Side-chain replacements in a nanobody designed against RsmD

The starting design was a 123-residue nanobody (VHH), modelled with its three CDRs and part of its framework against the 16S rRNA (guanine(966)-N(2))-methyltransferase RsmD from a Planctomycetota bacterium. All structures and outcomes described here were computed, not measured.

Target sequence: MPARARRSARKSSPPGAGGGRDFVEVDTPPRIIGGRLRGRRLAYSGRRDTRPMKHRVREAIFNLVGPAIVGQQAIDLFAGTGALGLEALSRGAARATFLERHFPTADVIRENLATLDVAEQAEVVPANAFLWTRTIPLEKSPAWVAFCSPPYDFYLERADEMRQLIERIMAAAPPESTLVVEADGRFDSSSLPSASTWDVRQYPPAVVAVWRSESQA

Starting nanobody: QVQLQESGGGLVQAGGSLRLSCAASERTPIIVRTGWFRQAPGREREFLAQIDRDGIERYYAESVKDRTTISRDNAKNTVYLEMNNLNADDTGIYFCAAVVLTTGGGPKFILYWGQGTQVTVSS

This is the structural model for those sequences.
Amino acid sequence: MPARARRSARKSSPPGAGGGRDFVEVDTPPRIIGGRLRGRRLAYSGRRDTRPMKHRVREAIFNLVGPAIVGQQAIDLFAGTGALGLEALSRGAARATFLERHFPTADVIRENLATLDVAEQAEVVPANAFLWTRTIPLEKSPAWVAFCSPPYDFYLERADEMRQLIERIMAAAPPESTLVVEADGRFDSSSLPSASTWDVRQYPPAVVAVWRSESQA
Amino acid sequence: QVQLQESGGGLVQAGGSLRLSCAASERTPIIVRTGWFRQAPGREREFLAQIDRDGIERYYAESVKDRTTISRDNAKNTVYLEMNNLNADDTGIYFCAAVVLTTGGGPKFILYWGQGTQVTVSS
């Protein structure tokens, strides 16, 4: 028997949900923290490799981003449940792009957009961030706030790809843009491109790094 | 315009197998991801499996992963779905979907759906 995943915290689990197979329980469904959609609950996929970001970490990210999100476009590069991009919309982003390569997870994002009545402000792109950022001309877009919140293991198992992704986004950033990198305690922030220009903060078990492109006078 | 053609449907005996094909037209731009779905009468569309362009990342719905295989043949621009040990609950219309990188009017990733192929499992 493989090491059994802890049985779900839900009292009335669906039939077959814990039928001897491993799955990851989510203690609390994610909800919008601030802005005009504050308190609204989000559907999530329940997929074992797509755990929701903790409320505390998401709150910290938006405190660090501050008012820069207002009127800008948000880009959720590894969207998962879409919590970051949806939070950005709630806090005044003009629109949000969600990248999610897993078809069922992308459908959950679309469900959330419809439920929250913000689908007209959003685009769900069923592609991975590595291909998307090589293809879409980010330098021609209006200023944005981009969230780079992949599975934490990507920073170890796909370190070169992650570094190249971050470099490409920074090189393509219009003035007034923001890039947020979220990782765990194993992450070596000195590996970030132009590392001294990042504002790196610890929110154990997470590490959040924020970079801003130069303003134009 | 991207065209996706499903084939391989029809009547299958319970306990048997199916092998469906999703072929894209020869002139289709780059397909970066293909998925298989099905819809039983009166139910919502159900995800079955997906495969990326280079065949490395594959995902399966938990309900079917033990008996389902997705594969691709890039020379034929075709993605296959194989499913074994069929039962009546597998009856429905099977759809493929593909994410295509298009360049008309600038690069975009667009999801296209096939028209579907009926699979009926008899006992």

Numbering is sequential along each chain and follows no antibody scheme. The interface centred on target F103, which was surrounded by binder R33, F37, F47, Q50, V99 and L111. In CDR2, Q50 hydrogen-bonded to the target backbone, Y59 hydrogen-bonded to target R101, and E57 formed salt bridges with target R101 and R158. In CDR3, F109 lay against a largely hydrophobic patch formed by target V125, A127, L131, W132, T135 and I136. Each step was compared with the parent sequence, meaning the best design up to that point.

In step 1, the CDR1 replacement R33H gave a better predicted binder and was carried forward. Arginine had hydrogen-bonded to the backbone of target R101, but had also brought two positive charges together. Histidine gave up the bond while still touching target R101 and F103, so relief of repulsion was a plausible cause. Elsewhere, binder L101 and F109 lost their packing against target T135.

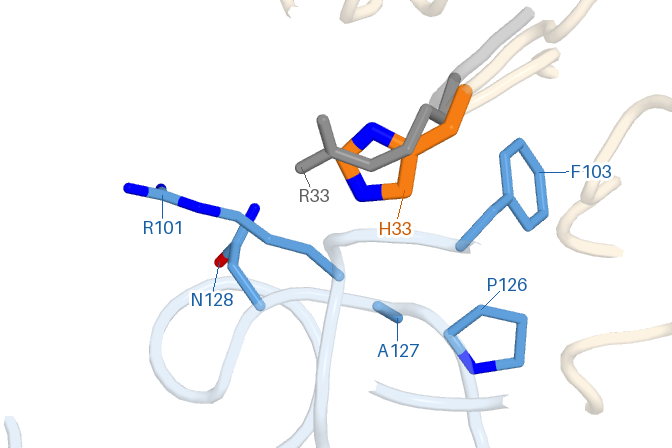
R33H is shown with the old side chain in gray, the new one in orange, and target residues including R101, F103 and P126 in blue. These views use one predicted model apiece and draw its polar contacts as dashes; a bond that most other predictions lack is treated as absent in the text.

Step 2 tried G35S+L101M, and predicted binding was far weaker. Binder G35 in CDR1 had only grazed target F103, as L101 in CDR3 had grazed target T135. The variant could not be placed reliably on the target, and these faint contacts did not explain the loss.

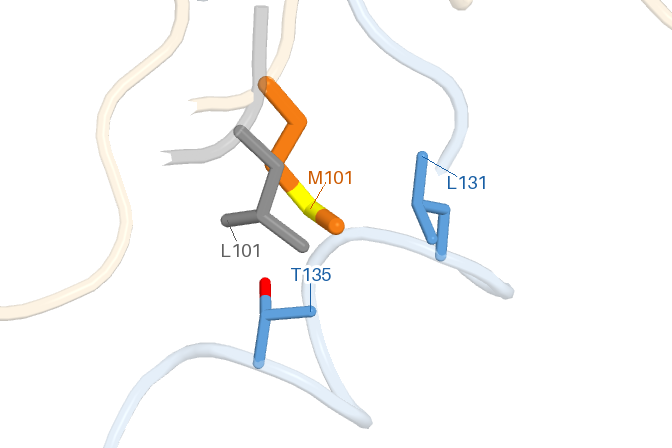
L101M is shown beside target L131 and T135.

E57R+A97I+L101N+L111F, in step 3, made a far poorer predicted binder with no dependable binding geometry. E57R put a positive charge where glutamate had paired with target R101, while A97I and L111F added CDR3 bulk near target F103. Repulsion and crowding were both possible, but could not be separated from each other or from L101N.

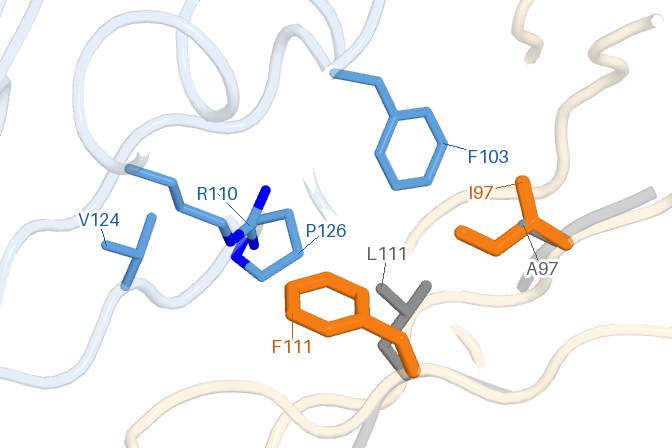
L111F and A97I are superimposed on the parent's pose, with target F103, R110, V124 and P126.

With E57A+F109Y in step 4, predicted binding was weaker. Alanine lost the salt bridge to target R101. Tyrosine kept most of the hydrophobic contacts of binder F109, gaining a hydrogen bond to target T135 but losing contact with I136. The new bond apparently did not offset the combined losses.

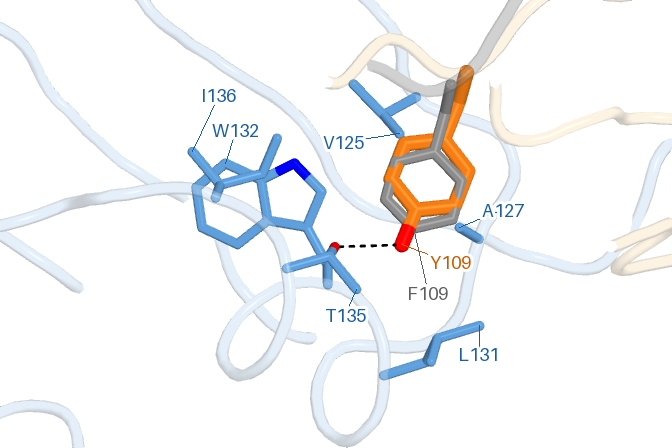
F109Y is shown among target V125, A127, L131, W132, T135 and I136.

Step 5, L111E, left predicted binding about the same. The CDR3 glutamate still lay against target F103 and added a salt bridge to target R110. Exposed ion pairs often barely repay the cost of shedding water, which may have applied here. The parent sequence was retained.

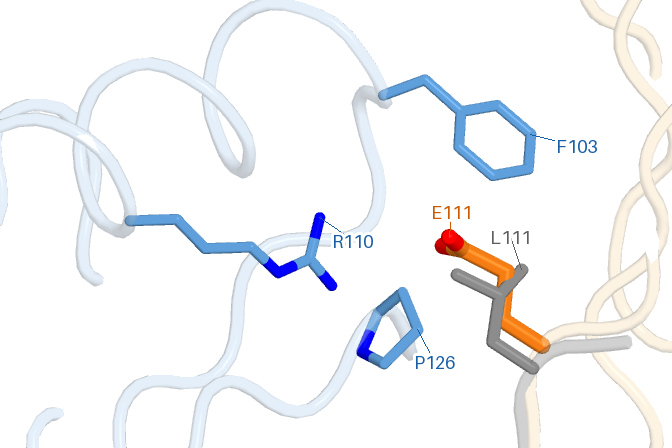
L111E is shown with target F103, R110 and P126.

In step 6, V32R+H33Q+G35R+Y59V produced a far poorer predicted binder. In the parent sequence, V32 had touched target L131, H33 had touched target R101 and F103, and Y59 had engaged target R101 and H102. Two new arginines probably suited neither the hydrophobic surface nor its neighbouring positive charge, although no reliable complex was available to show this.

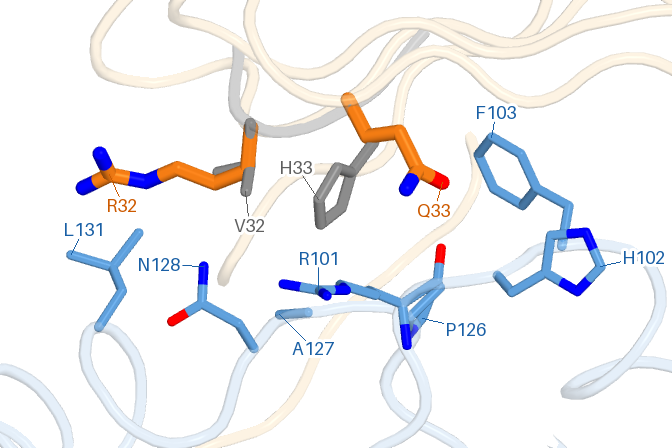
H33Q and V32R are laid onto the parent's pose, near target R101, F103, P126 and L131.

Predicted binding was far weaker after E57L+F109T in step 7, and the nanobody's placement became uncertain. Leucine could not maintain the salt bridge to target R101, and threonine offered much less surface than phenylalanine to the patch around target W132. Two separate anchors had thus been altered, and either could have contributed.

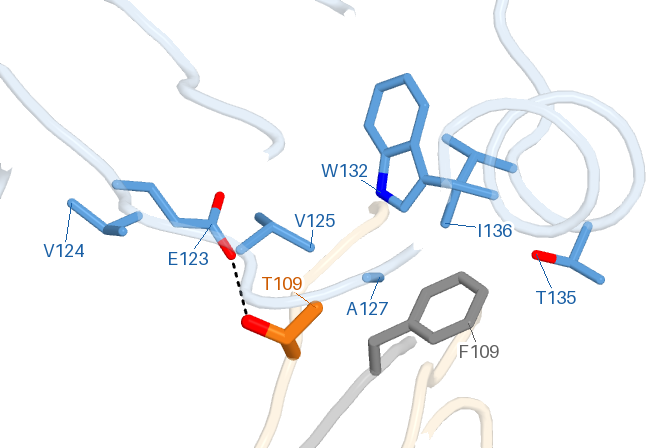
F109T is shown with target residues including V125, A127, W132 and I136.

Step 8 combined H33F+G35E+P107S+L111R and yielded a far poorer predicted binder, without a trustworthy model of the complex. Binder positions 33, 35 and 111 all bordered target F103, while P107 in CDR3 had rested on target T135, I136 and P137. Added bulk and charge around F103, or repulsion between the new arginine and target R110, might have been responsible.

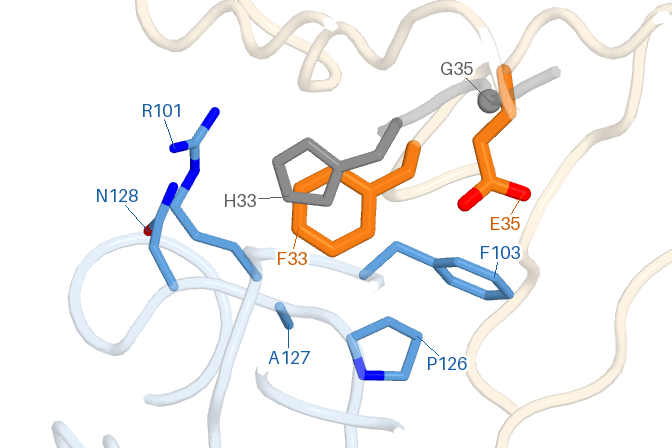
H33F and G35E are shown near target R101, F103 and P126.

Q50L+V99Y, in step 9, made predicted binding far weaker. Leucine could not reproduce the hydrogen bonds from binder Q50 to the backbone of target R101 and F103. Tyrosine may also have been too large for the space that V99 of CDR3 had occupied against target F103 and P126. No convincing complex emerged to distinguish these explanations.

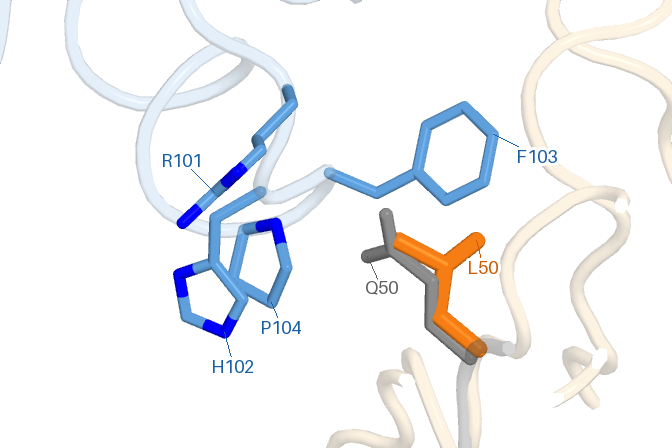
Q50L is overlaid on the parent's pose, with target R101, H102, F103 and P104.

In step 10, Y59S made little difference to predicted binding and was not kept. Tyrosine had hydrogen-bonded to target R101 and leaned on H102, whereas serine hydrogen-bonded to H102. The aromatic ring at this CDR2 position therefore seemed dispensable, at least when another polar contact took its place.

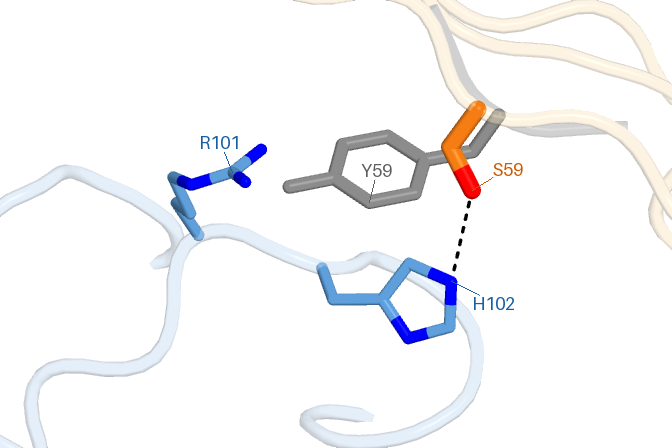
Y59S is shown beside target R101 and H102.

Step 11 introduced I31V+H33N in CDR1; predicted binding was stronger, and both replacements entered the parent sequence. Where histidine had simply rested against target R101 and F103, asparagine hydrogen-bonded to the backbone of R101 and P126 and still touched F103. A neutral amide can make such bonds without the charge conflict of the original arginine. Binder position 31 had no persistent contact before or after, so H33N was the likelier cause, though it was not tested alone. Binder L101 and F109 also regained their packing against target T135, while binder E62 came near the like-charged target D22.

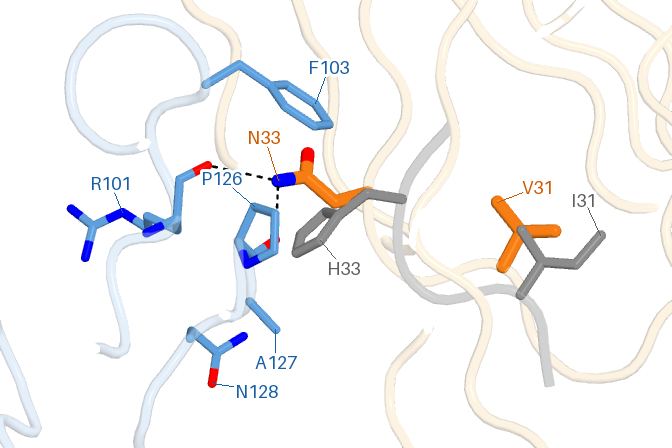
H33N and I31V are shown with target residues including R101, F103 and P126.

P29G+T103R, in step 12, left predicted binding essentially unchanged and was not adopted. Neither the CDR1 position nor the CDR3 position engaged the target consistently, with either the old or the new residue.

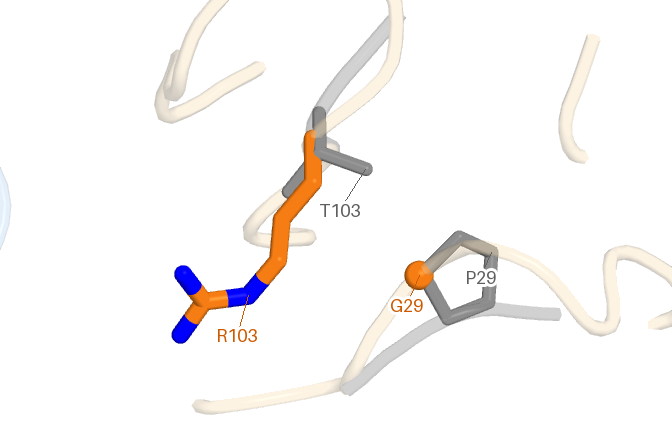
T103R and P29G are shown on the binder, with no target residue near enough to draw.

After V100F in step 13, predicted binding was again similar, and the parent sequence stood. Although its CDR3 neighbours V99 and L101 touched the target, position 100 made no lasting contact as valine or as phenylalanine.

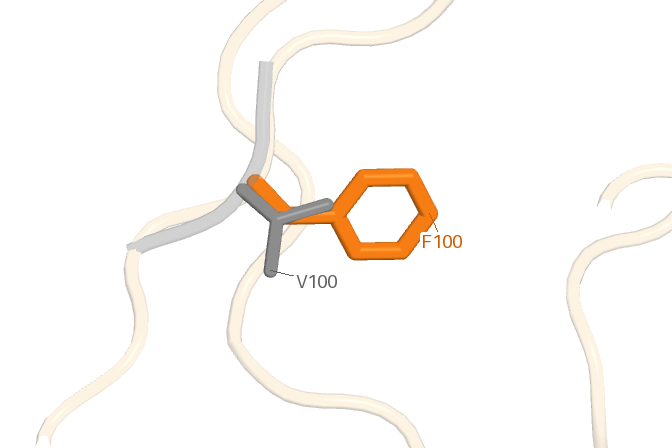
V100F is shown with no target residue in drawing range.

Step 14, N33L+Q50G, gave a far poorer predicted binder. Leucine touched target R101, F103 and P126 but lacked the backbone hydrogen bonds of asparagine, and glycine lost both the bonds and the packing of glutamine. Binder Y59 exchanged its earlier bond to target R101 for bonds to the backbone of R101 and F103, evidently without making up the deficit. This suggested that one or both amides mattered in a way that nonpolar contact could not replace.

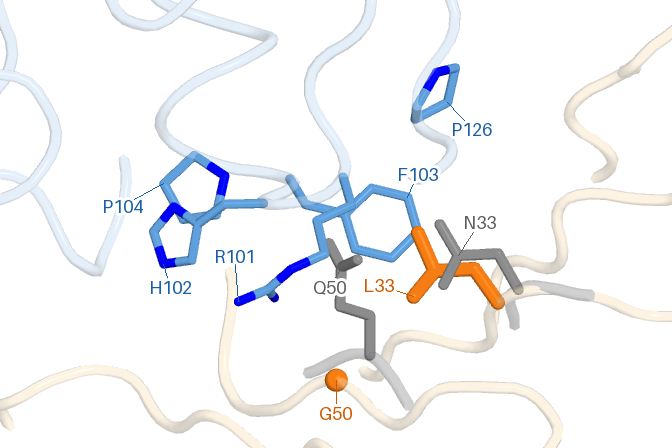
N33L and Q50G are shown with target R101, H102, F103, P104 and P126.

For L101Q+F109Y in step 15, predicted binding was weaker. Glutamine touched target T135 as leucine had. Tyrosine again hydrogen-bonded to T135, this time losing contact with target L131. Both variants containing F109Y had thus lost some hydrophobic contact and fared worse, suggesting that the hydroxyl disturbed the ring's fit, although each carried a second replacement.

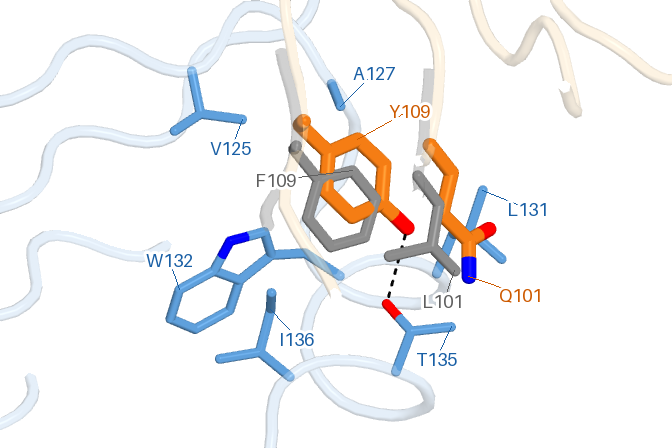
F109Y and L101Q are shown against target residues including L131, W132, T135 and I136.

In step 16, P29G+I56T+G104T+L111E gave a better predicted binder, and all four replacements were kept. Binder position 111 traded contact with target F103 for a salt bridge to target R110; the other three had no stable target contact before or after. The bridge could not be given sole credit, because L111E alone had been neutral in an earlier parent sequence. P29G had likewise been part of a neutral pair, and the contacts did not fully explain the gain.

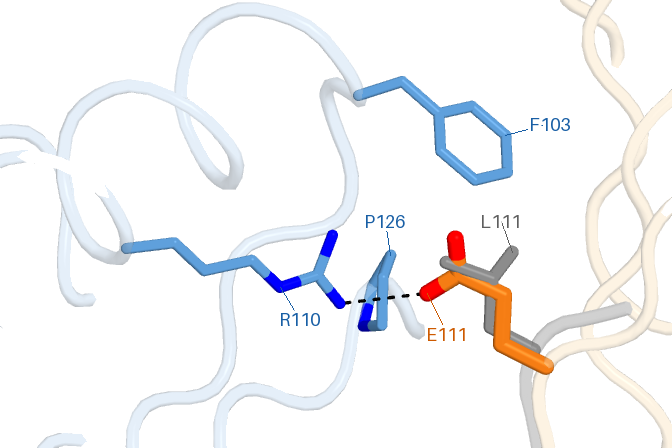
L111E is shown near target F103, R110 and P126.

The step 16 design was the best overall and a far better predicted binder than the start, with a confidently modelled interface. Relative to the starting nanobody, it carried P29G+I31V+R33N+I56T+G104T+L111E.

Final nanobody: QVQLQESGGGLVQAGGSLRLSCAASERTGIVVNTGWFRQAPGREREFLAQIDRDGTERYYAESVKDRTTISRDNAKNTVYLEMNNLNADDTGIYFCAAVVLTTTGGPKFIEYWGQGTQVTVSS

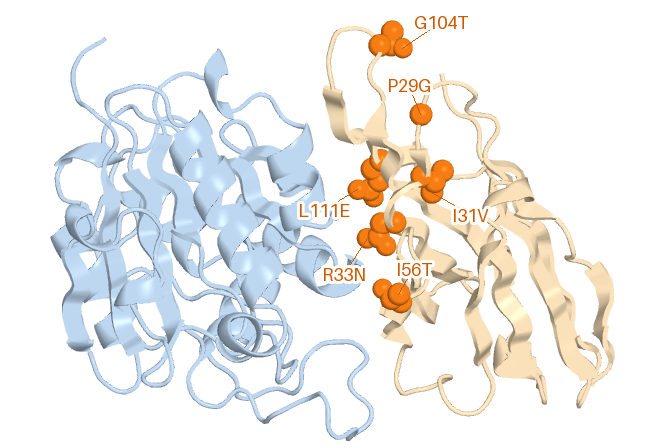
The whole final complex is shown with the target in pale blue, the binder in pale orange, and side chains that differ from the start as orange spheres.

Taken together, the predictions favored a binder that enclosed target F103 with the nonpolar side chains F37, F47 and V99, and held the nearby target backbone with neutral amides at binder positions 33 and 50. They also favored phenylalanine at binder position 109 for the patch around target W132, flanked by V32, L101 and P107. Acidic side chains at binder positions 57 and 111 complemented the target's arginines, R101 and R158 for the former and R110 for the latter, although leucine served about equally well at 111 in the direct comparison. Binder position 59 tolerated serine, and the noncontacting positions 29, 100 and 103 accepted the changes tried.

The predictions disfavored arginine at binder position 33, close to target R101. On the less direct evidence of combined replacements, they also argued against removing the two amides or the charge of E57, exchanging F109 for a smaller or more polar residue, and enlarging binder G35, A97 or V99 beside target F103.